# Side-chain fit at the surface of an ArsR family regulator

The site on this bacterial ArsR family transcriptional regulator poses a mixed chemical problem. Its helices present leucines and alanines close to lysines, arginines and glutamates, so a binder must cover nonpolar surface while accommodating the charges around it. The binder here is a three-helix miniprotein of 67 residues. Every structure and binding effect described below is computed rather than measured.

Target sequence: MYTGTTSKPVNTEKMQRAIFVLETLSDANSKQVLETIKGHRSTTFFELMIYTGINSEELEVLLDKLCDTGAIIQEEVGWHSRFSVDEKRLSALAACAKALARGARF

Starting binder: MSLKESIKAFLTMAAMLFLGESPEDAKKIVDDFLADDKNYQYMVELSARFVKAAPGYFGEDSEEENQ

Here is the predicted structure of the unmutated complex.
């Protein structure tokens, strides 16, 4: 642990954050949830359970992660939370990913 | 453009978009991180996973079907 490379703290922590975003967005369940929210403009937690079939425990963890990344926006509407996608940010990132896929041919 | 340069550009954009970093700071952060080969190899794998997850959802897949 403390033999780590933390002597470069700013870059390490910020890259860990960027990695967290990409790891979260690379998950198949994340993709399904994001596509579902986008397709409905916004959804509640219960709507997402129905639409995706993801159990409530797993979905709760996933939505927390997606919110932490900034990929989705949580709003309180009455006694419900509604989730929507930050479409501008995600569209820009997806365009970059598409360009990378064409060039790299993974 | 080399694979490494392509990944640098992608990660720089991700840092700008999701971390709010300036282009200059994002590029430096990414360049410094990828100078370590283990970090680079990890990012090759992660980028490949992200690319597989991204298509269809983020907009360009339905570009011409509306017409």
């Amino acid at each position: 642990m403390y033999t780590g490379t933390t002597s470069k703290p700013v870059n390490t922590e910020k890259m860990q954050r960027a990695i967290f975003v990409l790891e979260t967005l690379s998950d198949a369940n994340s993709k399904q949830v994001l596509e579902t929210i986008k397709g409905h403009r916004s959804t509640t937690f219960f709507e997402l359970m129905i639409y995706t079939g993801i159990n409530s425990e797993e979905l709760e963890v996933l939505l927390d992660k997606l919110c932490d990344t900034g990929a989705i926006i949580q709003e309180e509407v009455g006694w419900h939370s509604r989730f929507s996608v930050d479409e501008k940010r995600l569209s820009a990132l997806a365009a970059c990913a598409k360009a990378l896929a064409r060039g790299a041919r993974f | 453009m080399s694979l490494k340069e392509s990944i640098k550009a992608f990660l720089t954009m991700a840092a700008m978009l999701f971390l709010g970093e300036s282009p200059e700071d994002a590029k430096k952060i990414v360049d410094d991180f990828l100078a370590d080969d283990k970090n680079y190899q990890y990012m090759v794998e992660l980028s490949a996973r992200f690319v597989k997850a991204a298509p269809g959802y983020f907009g360009e897949d339905s570009e011409e079907e509306n017409q």

## The binder's tail and the end of helix 3

The first step, S62P, is predicted to preserve the starting design's affinity for the target. Neither serine nor proline makes steady contact from this position in the binder's tail, and the swap is not kept.

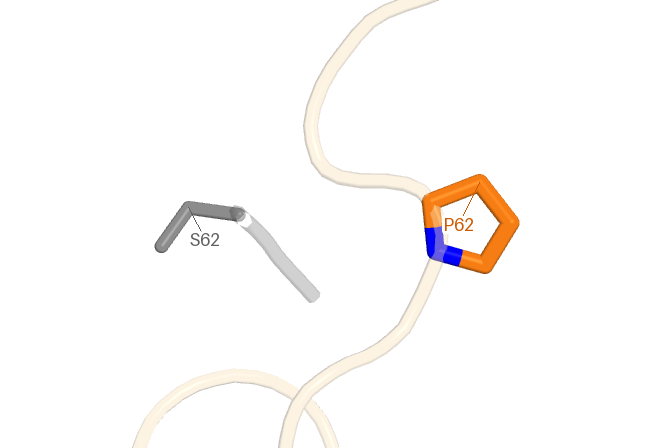
S62P, with no target residue near enough to draw; close-ups show the old side chain in gray, the new one in orange and target residues in blue. The close-ups each come from a single predicted structure, whose polar contacts are dashed; the discussion ignores those that don't recur across predictions.

Introducing A53V and F58N together raises the computed affinity, and both are carried forward. The binder's Val53 keeps alanine's contact with target Ser26 and also reaches Lys31. At position 58, phenylalanine lies against target Leu90 and Ala94, whereas asparagine only grazes the surface, and the binder's Tyr57 picks up Leu90. The extra reach and this repacking may both help, but their shares cannot be separated.

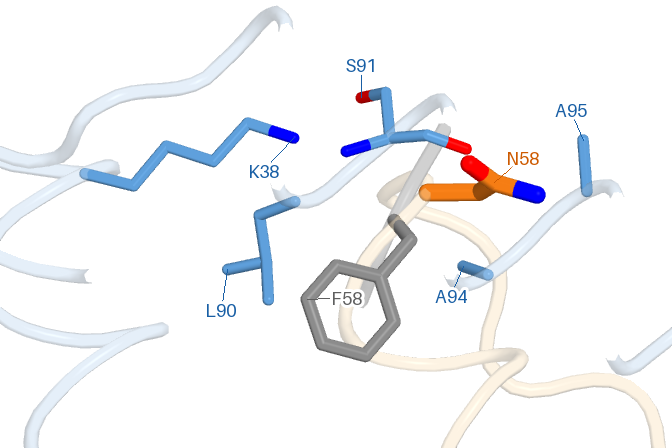
F58N near target Lys38, Leu90, Ser91, Ala94 and Ala95.

## The nonpolar face of the target's last helix

The variant with L17M and E64D has a much lower predicted affinity than the best design so far. The binder's Met17 still covers target Ala92 and Leu93, but the backbone hydrogen bond to Arg89 disappears, and several contacts farther along helix 1 go too. Position 64 stays clear of the target, which makes the flexible methionine the likelier cause, though it is not tested alone.

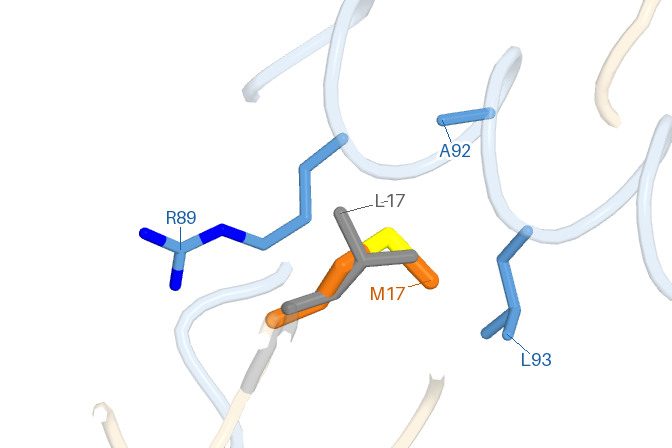
L17M beside target Arg89, Ala92 and Leu93.

For modelled binding, S6M is beneficial, and it is retained. The binder's short, polar Ser6 only brushes target Leu100, while methionine extends to Gly103 and Ala104. Covering these small residues appears to outweigh the contacts that the binder's Ile7 and Val44 lose with target Phe106.

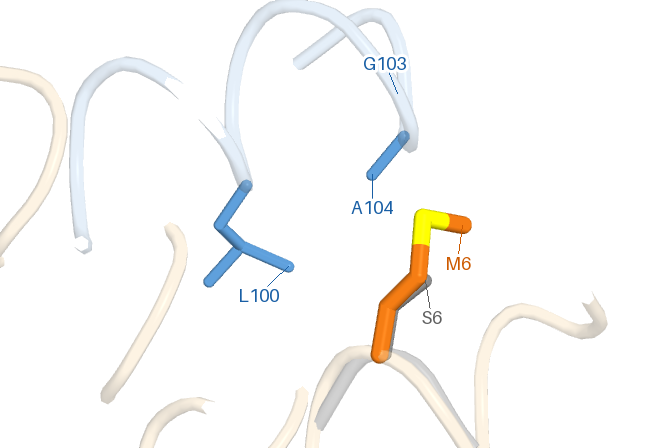
S6M with target Leu100, Gly103 and Ala104.

Combining V51F with G59T is predicted to reduce affinity sharply. The binder's Val51 nestles among target Ala97, Leu100, Ala101 and Phe106, and phenylalanine keeps only Ala97. Position 59 hardly meets the target in either form. The ring is probably too bulky for the recess, although the threonine may contribute.

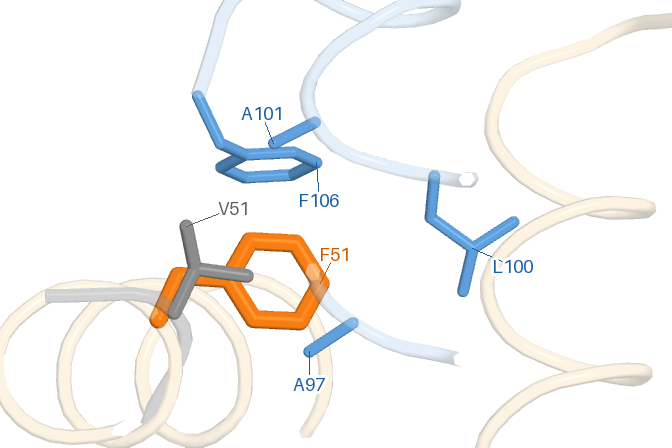
V51F among target Ala97, Leu100, Ala101 and Phe106.

Introducing F18G greatly lowers the expected affinity. The binder's Phe18 fills a space lined by target Val21, Leu25, Ala71, Arg89, Leu90 and Leu93, and glycine holds none of these contacts. Neighboring Leu17 also loses its hydrogen bond to target Arg89, suggesting that the ring both buries nonpolar surface and positions the end of helix 1.

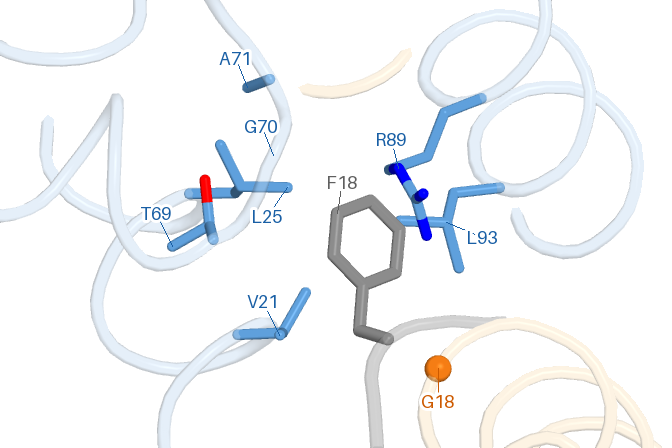
F18G with target Val21, Leu25, Ala71, Arg89 and Leu93 among the surrounding residues.

With L46K and V51E, the computed affinity falls far below that of the best design so far. Lysine gives up the contacts that the binder's Leu46 makes with target Leu22 and Glu23, forming no steady salt bridge in return. Glutamate at position 51 retains only target Ala101, and the whole binder shifts. Either charge could be responsible, since each replaces a side chain that covers nonpolar surface.

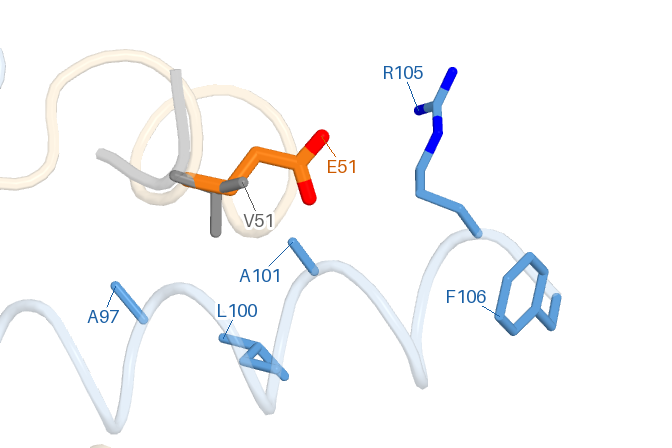
V51E near target Ala97, Leu100, Ala101, Arg105 and Phe106.

## The rim of the interface

For predicted binding, the pair S47I and G56Y is inconsequential. The binder's Ile47 settles onto target Leu100 and Tyr56 onto Lys31 and Glu35, where serine and glycine make only glancing contact. However, the binder's Ile7 loses Leu100, so part of the gain may be a mere exchange. Neither swap is adopted.

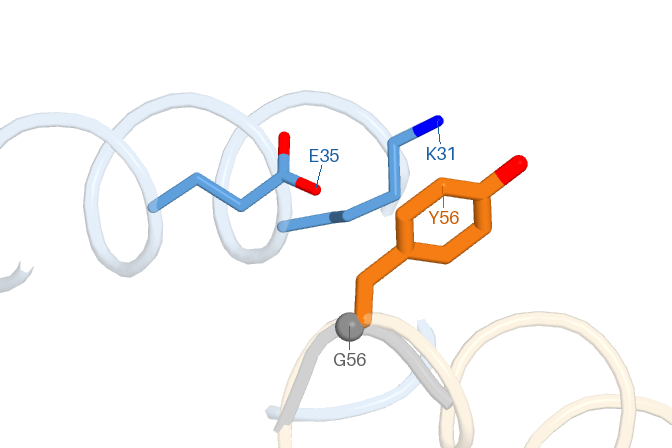
G56Y beside target Lys31 and Glu35.

Together, F33R and A48F are predicted to reduce affinity. The binder's Phe33 spans target Met15 and Ile19, while arginine meets only Met15. Phenylalanine at position 48 trades alanine's contact with target Phe106 for Leu100 and Ala104, and the binder's Val51 loses Ala101 and Phe106. Poorer nonpolar coverage at either site could explain the decline.

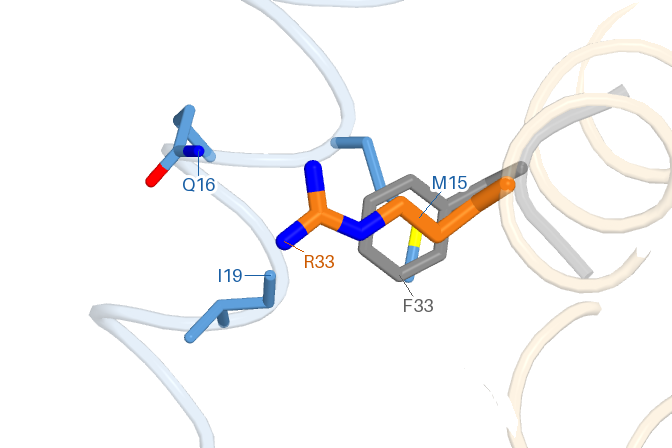
F33R near target Met15, Gln16 and Ile19.

Introducing L19I and E21P lowers the modelled affinity substantially. Isoleucine at binder position 19 keeps target Arg17 and Ala18 but loses Lys14, and proline removes the salt bridge from the binder's Glu21 to that same lysine. Losing both partners of Lys14 is a plausible cause, and proline may also distort the loop.

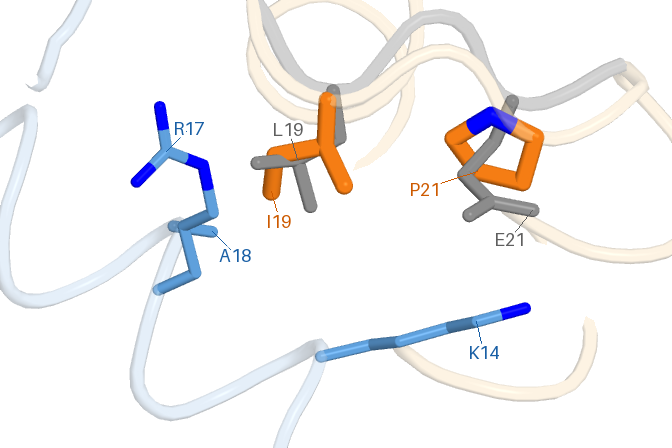
L19I and E21P with target Lys14, Arg17 and Ala18.

## Helix 1 and the flanking aromatic positions

The F10K variant's predicted affinity is far lower than that of the best design so far. The binder's Phe10 sits among target Leu22, Leu93, Cys96, Ala97 and Leu100. With lysine, no reliable bound arrangement emerges, so its contacts cannot be described. Burying a charge in this nonpolar pocket is presumably too costly.

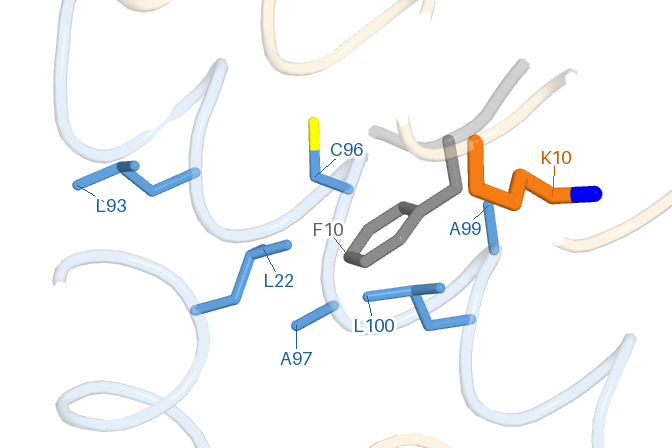
F10K with target Leu22, Leu93, Cys96, Ala97, Ala99 and Leu100.

For computed binding, L17F is harmful. The binder keeps its backbone hydrogen bond to target Arg89 and its contact with Ala92, but the ring misses Leu93, which leucine reaches. A flat aromatic side chain seems to fit here less well than a branched aliphatic one.

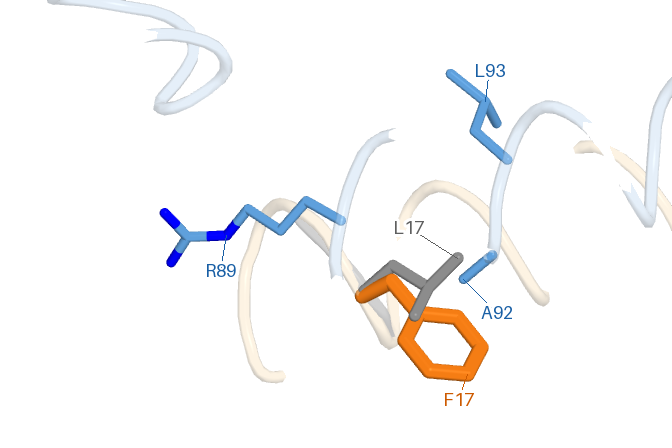
L17F beside target Arg89, Ala92 and Leu93.

Pairing F33Y with G56A is predicted to enhance affinity, and both swaps are kept. The binder's Tyr33 covers target Met15 and Ile19 just as phenylalanine does, while Ala56 rests on Lys31 and Glu35, which glycine only skims. Alanine also favors a helix more than glycine. Yet tyrosine at position 56 makes the same contacts without a net gain in its own pairing, so contacts alone do not explain the result, and neither swap can take sole credit.

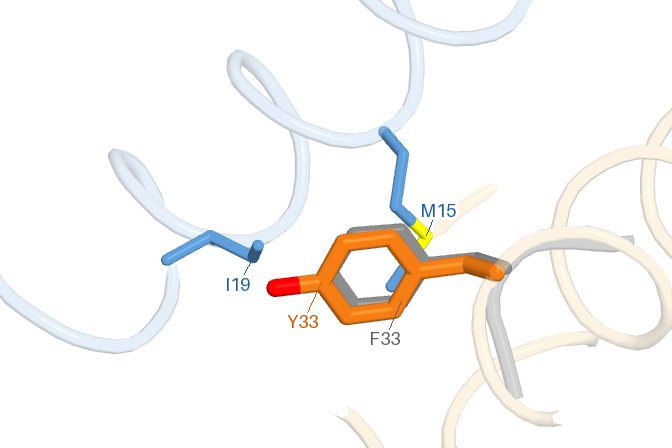
F33Y against target Met15 and Ile19.

Introducing M13Q and L17I leaves the expected affinity about the same. Glutamine at binder position 13 touches target Cys96 as methionine does. The binder's Ile17 lies against target Arg89, Ala92 and Leu93, and the backbone hydrogen bond to Arg89 passes to its neighbor Phe18. The pair is not carried forward.

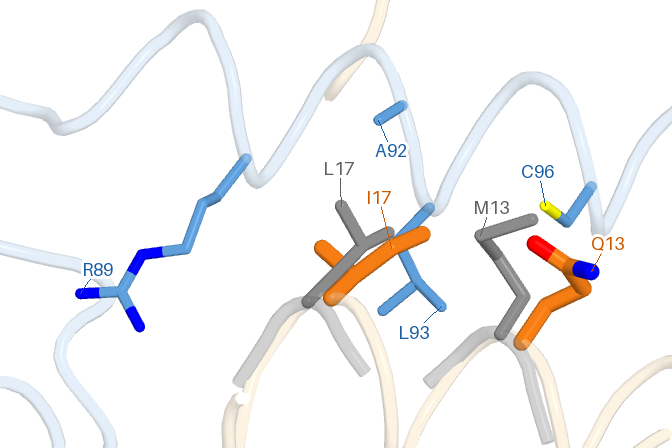
L17I and M13Q with target Arg89, Ala92, Leu93 and Cys96.

With L17I alone, the predicted affinity again roughly matches that of the best design so far. The same contacts form and the hydrogen bond moves in the same way. Isoleucine thus appears to stand in for leucine, which implies that M13Q also has little effect. Leucine stays.

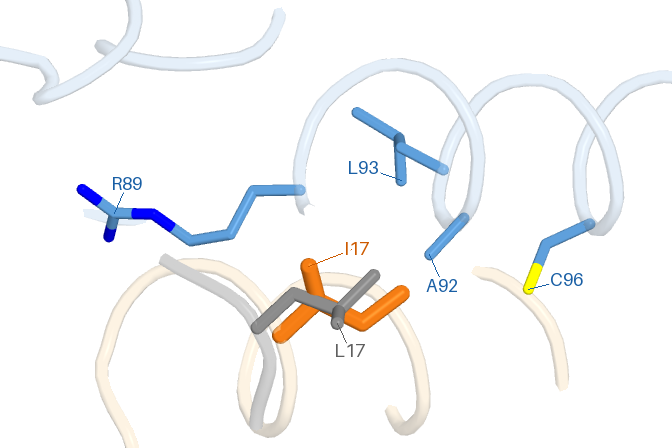
L17I near target Arg89, Ala92, Leu93 and Cys96.

For modelled binding, the combination of L17Y and Y57F is very harmful. Like phenylalanine, tyrosine at binder position 17 keeps the hydrogen bond to target Arg89 but misses Leu93. Removing the hydroxyl from the binder's Tyr57 abolishes a hydrogen bond to the backbone of target Leu25, and contact with Lys31 is lost too. Both swaps may contribute.

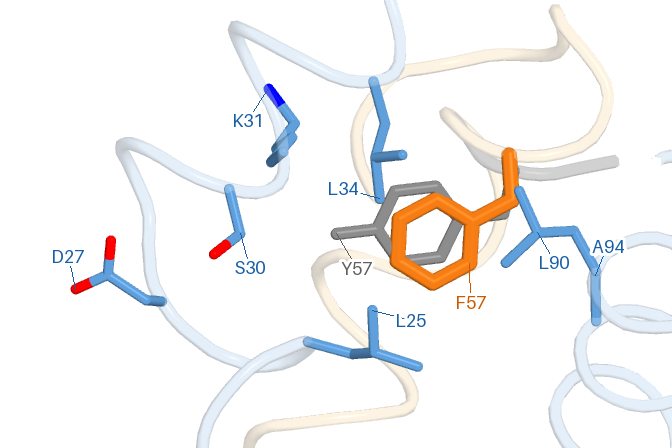
Y57F with target Leu25, Lys31, Leu34 and Leu90 among the nearby residues.

## What the target asks of a binder

The best design overall carries S6M, F33Y, A53V, G56A and F58N. It is predicted to bind much more strongly than the starting design, with a confidently modelled interface.

Final binder: MSLKEMIKAFLTMAAMLFLGESPEDAKKIVDDYLADDKNYQYMVELSARFVKVAPAYNGEDSEEENQ

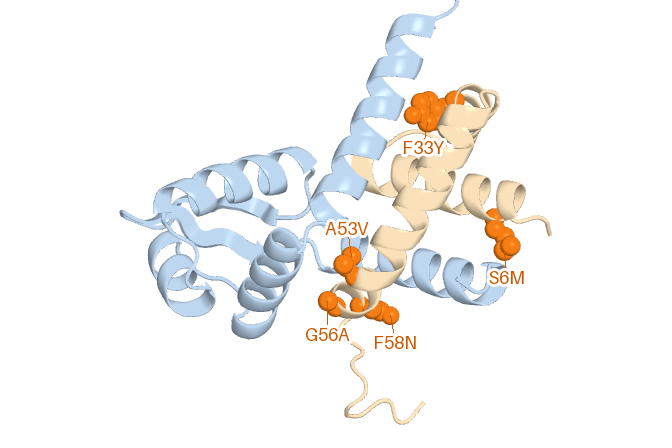
The final complex, with the target in pale blue, the binder in pale orange and side chains that differ from the start as orange spheres.

The predictions favor a nonpolar core built on the binder's Phe10 and Phe18, which flank target Leu93 together with the untested Phe50. Binder position 17 does best with leucine or isoleucine, and position 6 benefits from a long nonpolar side chain that reaches target Gly103 and Ala104. Paired swaps suggest, less firmly, keeping a compact valine at 51, leucine at 46 and an aromatic ring at 33, with small nonpolar residues at 53 and 56 near target Lys31.

Around this core, the favored designs retain the salt bridge from binder Glu21 to target Lys14, the hydrogen bond from binder Tyr57 to the target's Leu25 backbone, and a backbone hydrogen bond to target Arg89. The predictions argue against placing charges on the nonpolar face, emptying the space that Phe18 fills, or fitting rings at binder positions 17, 48 or 51.